# Substitutions in a nanobody against the Nitrospira UPF0235 protein W02_18180

The target is UPF0235 protein W02_18180, from unclassified Nitrospira: MNHDMIVETEDGAVLRVQVQPRGSRTECVGRQGDALKIRTVSPPVDGMANEELIRFLASALTVPRAAVTIQSGSQSRQKRVKIRGVTAQYIAGRLIPKEREP

The starting nanobody, numbered sequentially along its chain: EVQLVESGGGLVQPGGSLRLSCAASGSISRIISMAWYRQAPGKGRELVAGISDDGKTHYADSVKGRFTISRDNAKNTLYLQMNSLRPEDTAVYYCAFTIVEPGTGSIVLYWGQGTLVTVSS

This is the structural model for those sequences.
């Protein structure tokens, strides 16, 4: 399975995220373009939305918090998030609607 | 809507034990993961233990060997058995469920309101 929003690495994967702030709850709503759209409650200031995002991903992917780091885009709604110890297929299976291969 | 209710917190002496429960109610479709977090005064909320829908668990290093996460799928209930408690375990404990929302298919993180655990002589 080849996902443009998830790139496998030697020790995990990097996920592209589009953050939608000021939501009523923390949720993954699905793909938007080449990113996974994640709604946060926190405003898009520095550490608040980033910590919320990290907690969400760690919980949904069932990995330790230390395994989830924001690789780029800390001050941006568009972020690249590194998740150690998982495959791209694992991330896709838990966070993205299943797609059939052609 | 999903509601999570924690119970089982309280005051306990060092070396003691407590068992926390978290019951989920509401329109529960598919729970993909469950976890316990804790927050001590003046600190951030940290993951204590998690369990995935396939039964795999993980623990913070600080609680390994002392805490056991478990679940009862028939009751949508999460448990945390806490043994050999230490003063540094004092915190408000929160359960968190990651659930596929019925209707929309969104993956939503729900939190309980917390239960206080105090470990003190």
């Amino acid at each position: 399975m080849n996902h443009d929003m998830i790139v496998e690495t030697e020790d995990g994967a990097v996920l592209r995220v589009q953050v939608q702030p000021r939501g009523s709850r923390t949720e993954c709503v699905g793909r938007q373009g080449d990113a996974l759209k994640i709604r946060t409650v926190s405003p898009p200031v520095d550490g608040m939305a980033n910590e919320e995002l990290i907690r969400f991903l760690a919980s949904a992917l069932t990995v330790p918090r230390a395994a989830v780091t924001i690789q780029s885009g800390s001050q941006s709604r568009q972020k690249r998030v590194k998740i150690r110890g998982v495959t791209a297929q694992y991330i896709a299976g838990r966070l993205i609607p299943k797609e059939r291969e052609p | 809507e999903v509601q999570l209710v924690e119970s089982g917190g309280g005051l306990v002496q060092p070396g003691g034990s407590l068992r926390l429960s978290c019951a989920a109610s509401g329109s529960i479709s598919r729970i993909i993961s469950m976890a316990w977090y804790r927050q001590a005064p003046g600190k951030g909320r940290e993951l204590v233990a998690g369990i995935s829908d396939d039964g795999k668990t993980h623990y913070a290093d600080s609680v390994k060997g002392r805490f056991t996460i478990s679940r009862d799928n028939a009751k949508n209930t999460l448990y945390l058995q806490m043994n050999s408690l230490r003063p540094e375990d004092t915190a408000v404990y929160y359960c968190a469920f990651t659930i596929v929302e019925p209707g929309t298919g969104s993956i939503v993180l729900y939190w309980g309101q917390g239960t206080l655990v105090t470990v003190s002589s």

All structures and binding effects described here are computed, not measured.

## Trial 1: S52W + I107V

S52W + I107V gives a large predicted loss against the starting design. The binder's S52, in CDR2, lies against target T62, while its I107, in CDR3, forms a backbone hydrogen bond with target C28 and contacts F56 and L95. The variant cannot be placed reliably. Tryptophan may crowd the first site and valine underfill the second, but their effects cannot be separated.

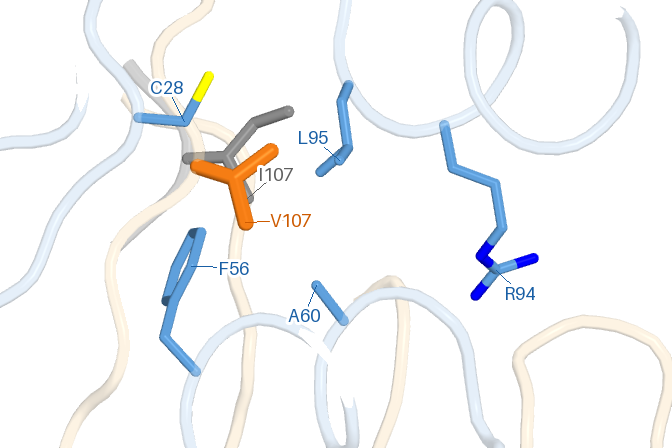
I107V laid onto the earlier pose near target C28, F56 and L95, with the old side chain gray, the new one orange and target residues blue. Only one of the repeated predictions is pictured each time, with dashes for its possible hydrogen bonds; a bond that most other predictions lack is treated as absent in the text.

## Trial 2: T98V

With T98V, predicted affinity is higher. The binder's T98, in CDR3, touches A60 in a target helix, and valine touches both S59 and A60. Exchanging a hydroxyl for a methyl keeps the branched shape and plausibly suits the small, nonpolar alanine. T98V is carried forward.

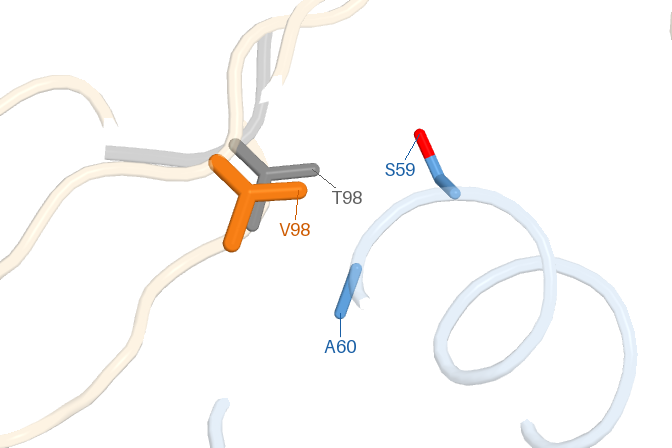
T98V beside target S59 and A60.

## Trial 3: A35N + V108Q

A35N + V108Q is predicted to be strongly deleterious. The binder's A35, in CDR1, has no consistent target contact, whereas its V108, in CDR3, rests against target R25 and E27. No dependable pose emerges. Asparagine could disturb the nanobody's own packing, or glutamine could fit the target poorly.

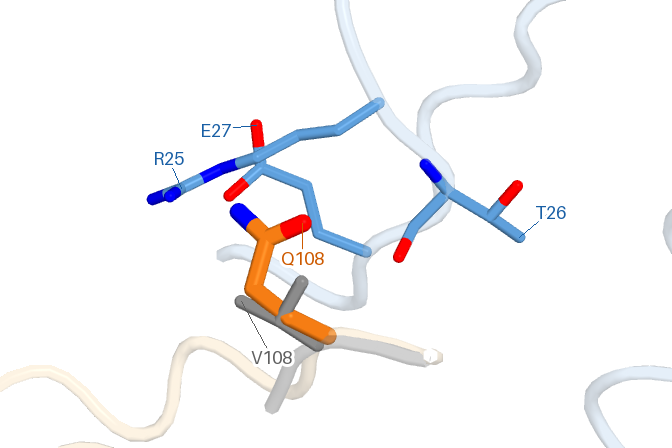
V108Q laid onto the earlier pose near target R25, T26 and E27.

## Trial 4: D53W + L109S

The modelled interface deteriorates sharply with D53W + L109S. The binder's D53, in CDR2, forms a salt bridge with target R94. Its L109, in CDR3, shares a backbone hydrogen bond with target T26 and lies against T26 and F56. The variant, whose placement is uncertain, gives up both a charge pair and a hydrophobic side chain, and either could matter.

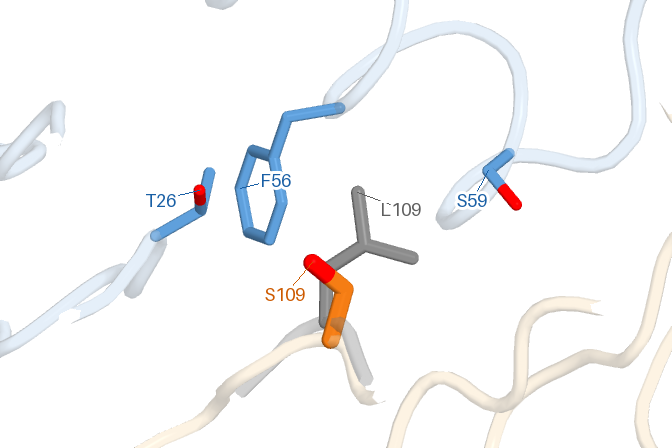
L109S laid onto the earlier pose near target T26, F56 and S59.

## Trial 5: S33T

S33T produces a large predicted loss. The binder's S33, in CDR1, hydrogen-bonds to the backbone of target S59. Threonine retains the hydroxyl, yet yields no reliable complex. Its extra methyl may crowd the site or turn the hydroxyl away from its partner.

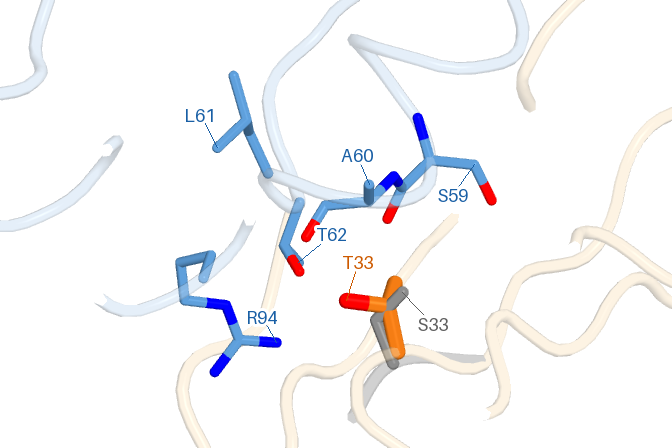
S33T laid onto the earlier pose near target S59, A60 and T62.

## Trial 6: S52M

Predicted affinity is much lower with S52M. The binder's small serine sits against target T62, and with methionine there is no convincing pose. Because this substitution stands alone, it suggests that the site has little room, which also fits the tryptophan variant of trial 1.

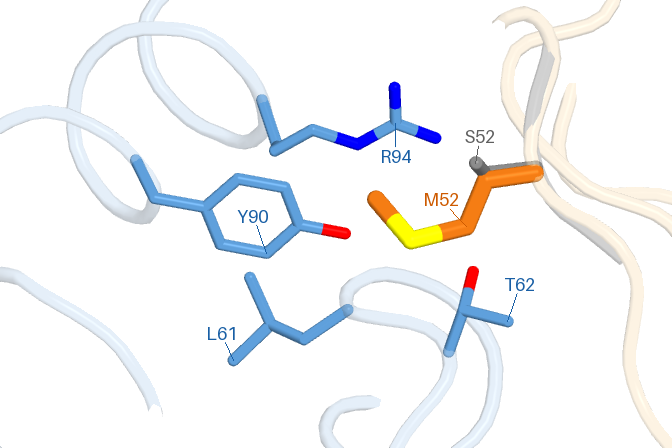
S52M laid onto the earlier pose near target L61, T62, Y90 and R94.

## Trial 7: G103A

G103A is predicted to be neutral. The binder's G103, in CDR3, makes a backbone hydrogen bond with E101 near the target's C terminus, and alanine has no lasting contact. Meanwhile, binder R30 bonds to the backbone of target E101, and the backbone of binder G105 bonds to target R100. These tail contacts seem interchangeable. The substitution is not kept.

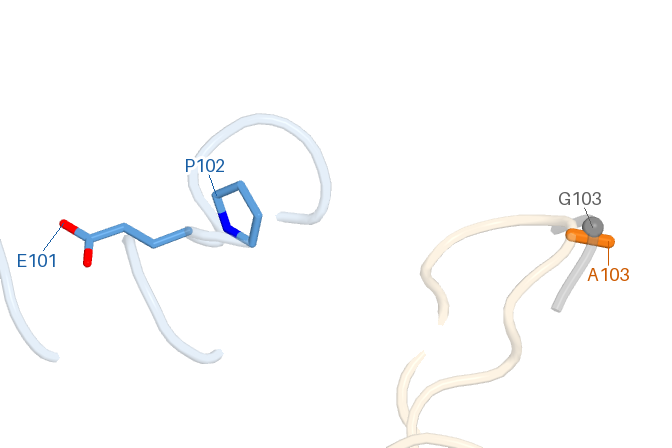
G103A with target E101 and P102.

## Trial 8: K56R + V108Y

With K56R + V108Y, the modelled interface deteriorates greatly. The binder also adopts a different pose. Its K56, in CDR2, grazes target T62, whereas the arginine brushes target G47 and M48. At binder position 108, valine contacts target R25 and E27, but tyrosine retains only R25. The bulky ring may force the shift, although neither substitution is tested alone.

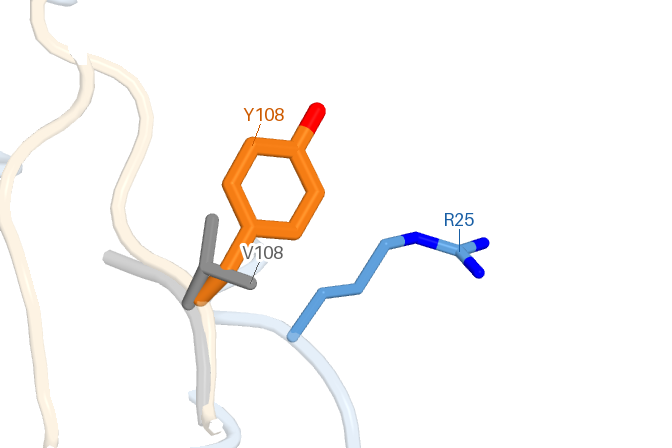
V108Y near target R25, with the old binder laid onto the new pose.

## Trial 9: S106R + I107E

S106R + I107E leads to a large predicted loss. The binder's S106, in CDR3, only skims target E27, C28 and V29, while its I107 bonds to the C28 backbone and nestles against C28, F56 and P97. The variant has no trustworthy pose. A carboxylate among these nonpolar residues is a likely cost, though the arginine may contribute.

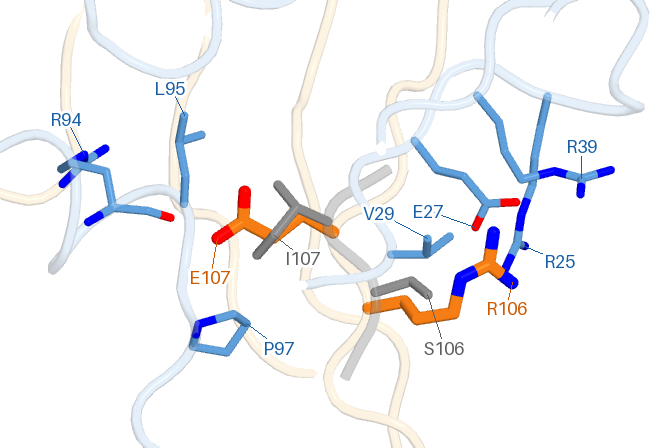
S106R + I107E laid onto the earlier pose near target R25, E27, V29, L95 and P97.

## Trial 10: I107V

On its own, I107V is predicted to be strongly deleterious. Valine is one carbon shorter than the binder's isoleucine, which reaches target C28, F56 and P97, and the complex can no longer be modelled with confidence. In this background, the design may depend on that extra reach.

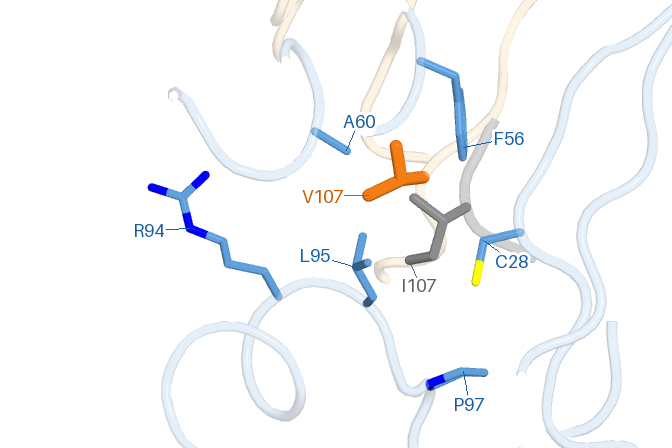
I107V near target C28, F56, L95 and P97.

## Trial 11: S106N

Predicted affinity is essentially unchanged by S106N. The binder's serine makes only glancing contact with the target's E27–V29 strand, whereas asparagine hydrogen-bonds to E27 and touches V29. The new bond may simply replace one with water. S106N is not retained.

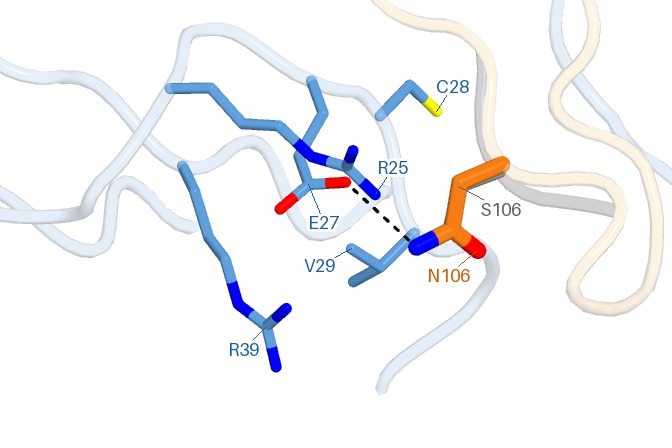
S106N beside target E27, C28 and V29.

## Trial 12: H58N

The modelled interface improves with H58N. In the best design so far, binder H58, in CDR2, has only marginal contact with target T62 and V63. Asparagine settles against T62, V63 and P64, and binder K56 gains a hydrogen bond to the T62 backbone. The smaller side chain may let CDR2 sit more snugly on this target loop. H58N is carried forward with T98V.

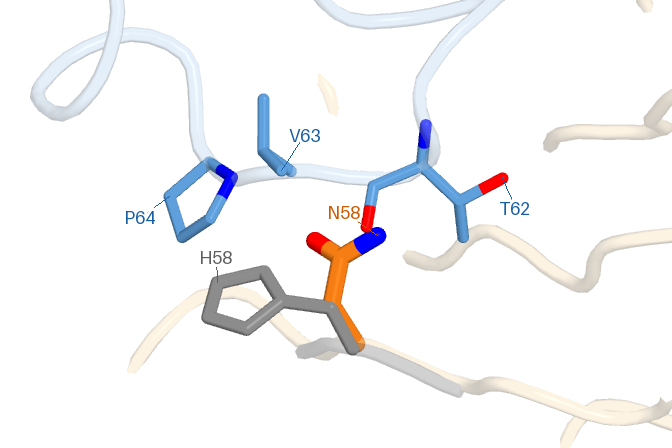
H58N beside target T62, V63 and P64.

## Trial 13: P102A + S106R

P102A + S106R is predicted to be neutral. Binder position 102, in CDR3, has no persistent target contact with either residue. At binder position 106, arginine replaces a light touch with a salt bridge to target E27, but approaches the like charges of target R25 and R39.

Around target R94, binder D54 gains a salt bridge, binder R30 brings positive charge close, and binder I32 trades its backbone hydrogen bond for packing. Binder Y37 loses its bond to the target R55 backbone, and binder N58 loses contact with target V63. These changes apparently cancel, and the pair is not kept. The tolerance of arginine here points toward I107E as the problem in trial 9.

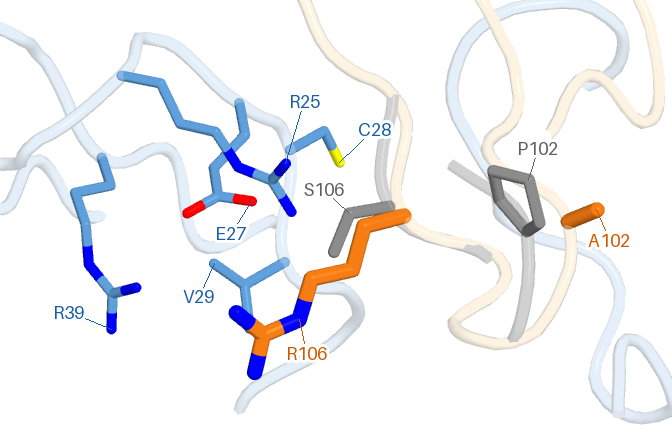
P102A + S106R with target R25, E27 and R39.

## Trial 14: V98T + Y110F

V98T + Y110F brings no appreciable predicted change. Threonine at binder position 98 keeps target A60 but gives up S59, and phenylalanine at CDR3 position 110 loses the tyrosine's faint contact with target R25. Given trial 2, reverting to threonine might be expected to cost something. Y110F may compensate, or valine's advantage may depend on the background. Neither substitution is kept.

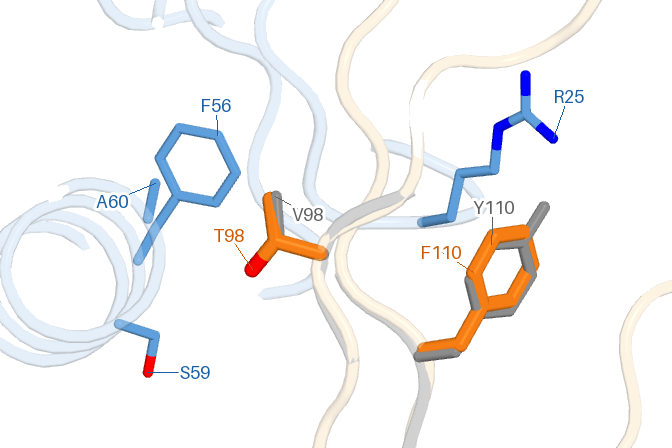
V98T + Y110F with target R25, F56, S59 and A60.

## Trial 15: L109R

Predicted affinity is far lower with L109R. The binder's leucine bonds to target T26 through its backbone and lies against target F56, whereas the arginine variant finds no reliable pose. Together with the serine variant of trial 4, this suggests that the site needs a hydrophobic side chain.

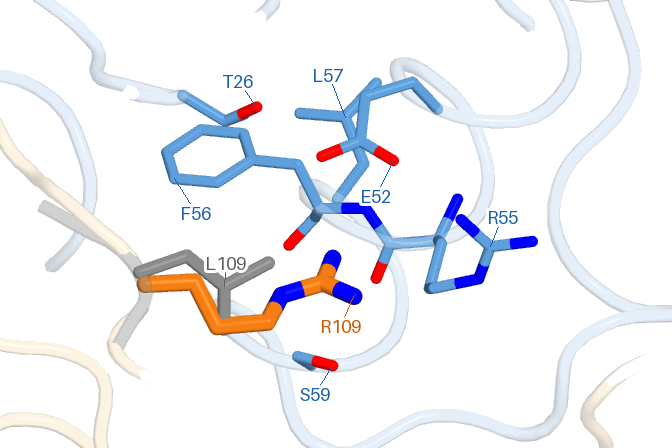
L109R laid onto the earlier pose near target T26, R55 and F56.

## Trial 16: V108H

V108H causes a large predicted loss. Histidine keeps the binder valine's contacts with target R25 and E27 and adds hydrogen bonds to both. However, binder E101 loses its salt bridge to target R25, binder K56 its bond to the target T62 backbone, and binder W111 its contact with target R55. Local bonds seem to come at the expense of the wider fit. All three variants with a larger, more polar residue here fare badly, though only this one isolates the position.

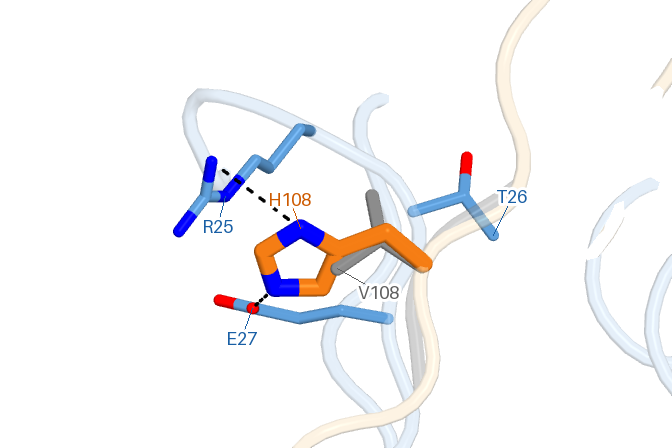
V108H beside target R25, T26 and E27.

## Trial 17: K56R + I107V

K56R + I107V is predicted to be beneficial. The binder's lysine bonds to the target T62 backbone and touches Y90, while arginine lies against both without that bond. Binder V107 keeps the backbone bond to target C28 and the contact with L95, exchanging F56 for P97. In CDR1, binder I32 gains packing against target R94, and binder S33 gains contact with target A60 and a hydrogen bond to T62.

Both substitutions appeared earlier in designs with large predicted losses, I107V even by itself. The arginine, the N58 now present, or both may allow a seating that suits valine, but no trial separates these possibilities. Both substitutions are carried forward.

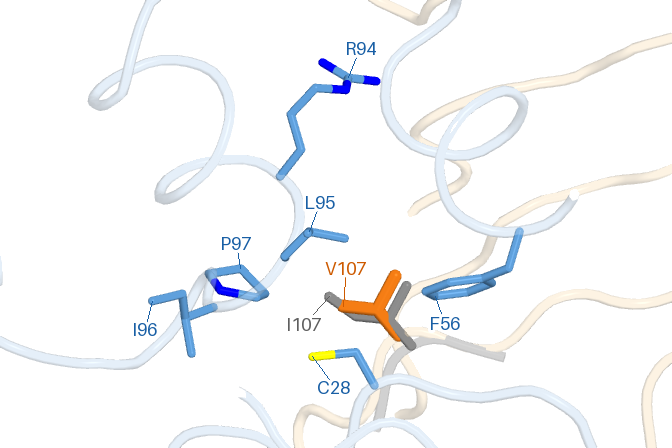
I107V near target C28, F56, L95 and P97.

## Trial 18: N58H

The modelled interface deteriorates severely with N58H. The binder's asparagine lies along target T62, V63 and P64, and restoring histidine leaves no credible pose. The direction agrees with trial 12, but the contacts do not explain the size, since earlier designs accommodate histidine. R56 and V107 may make the binder more reliant on asparagine.

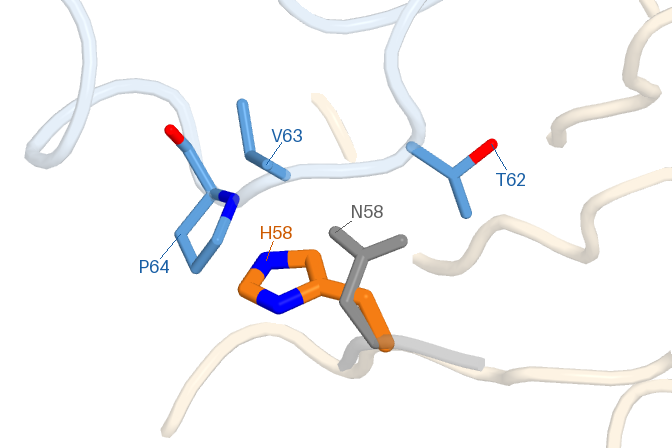
N58H laid onto the earlier pose near target T62, V63 and P64.

## Trial 19: I32A

I32A is predicted to be strongly deleterious. Alanine preserves the binder's backbone hydrogen bond to target R94 but loses isoleucine's packing against it. Neighbouring S33 loses its contact with target A60 and its bond to T62. Binder V107 gains contact with target F56, and binder E101 moves away from the like charge of target E27, evidently without making up the difference. Isoleucine's bulk probably helps position CDR1.

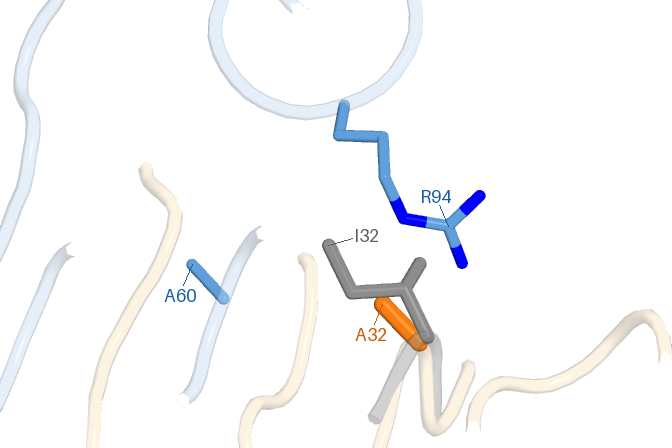
I32A near target A60 and R94.

## The best design

The best design comes from trial 17 and carries K56R + H58N + T98V + I107V. Its interface is modelled with confidence, and its predicted affinity is much higher than that of the start.

Its sequence: EVQLVESGGGLVQPGGSLRLSCAASGSISRIISMAWYRQAPGKGRELVAGISDDGRTNYADSVKGRFTISRDNAKNTLYLQMNSLRPEDTAVYYCAFVIVEPGTGSVVLYWGQGTLVTVSS

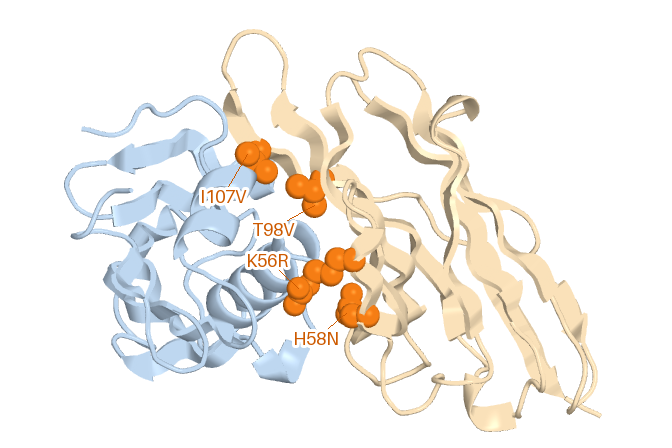
The whole final complex, with the target pale blue, the binder pale orange and the side chains that differ from the start as orange spheres.

## What this target wants from a binder

The predictions favor a CDR3 that runs along the target's T26–C28 strand, with backbone hydrogen bonds from binder positions 107 and 109. They favor leucine at 109 against target F56, and compact valine at 108, which leaves binder E101 paired with target R25. Position 107 suits a branched hydrophobic residue facing target L95 and P97, with valine succeeding only alongside binder R56 and N58.

Along the target's R55–P64 segment, the predictions favor small residues: serine at binder positions 33 and 52, asparagine at 58 and, less firmly, valine at 98. The binder's framework residues Y37 and W111 contact target R55, though neither is varied. Target R94 is held by the bulk of binder I32 and a salt bridge from binder D53, the latter never tested alone.

The predictions disfavor enlarging binder positions 33, 52 or 108, trimming I32, restoring histidine at 58, and placing charge at 107 or 109. The substitutions at binder positions 102, 103, 106 and 110 are tolerated in at least one design but offer no predicted gain, even when they add a hydrogen bond or salt bridge.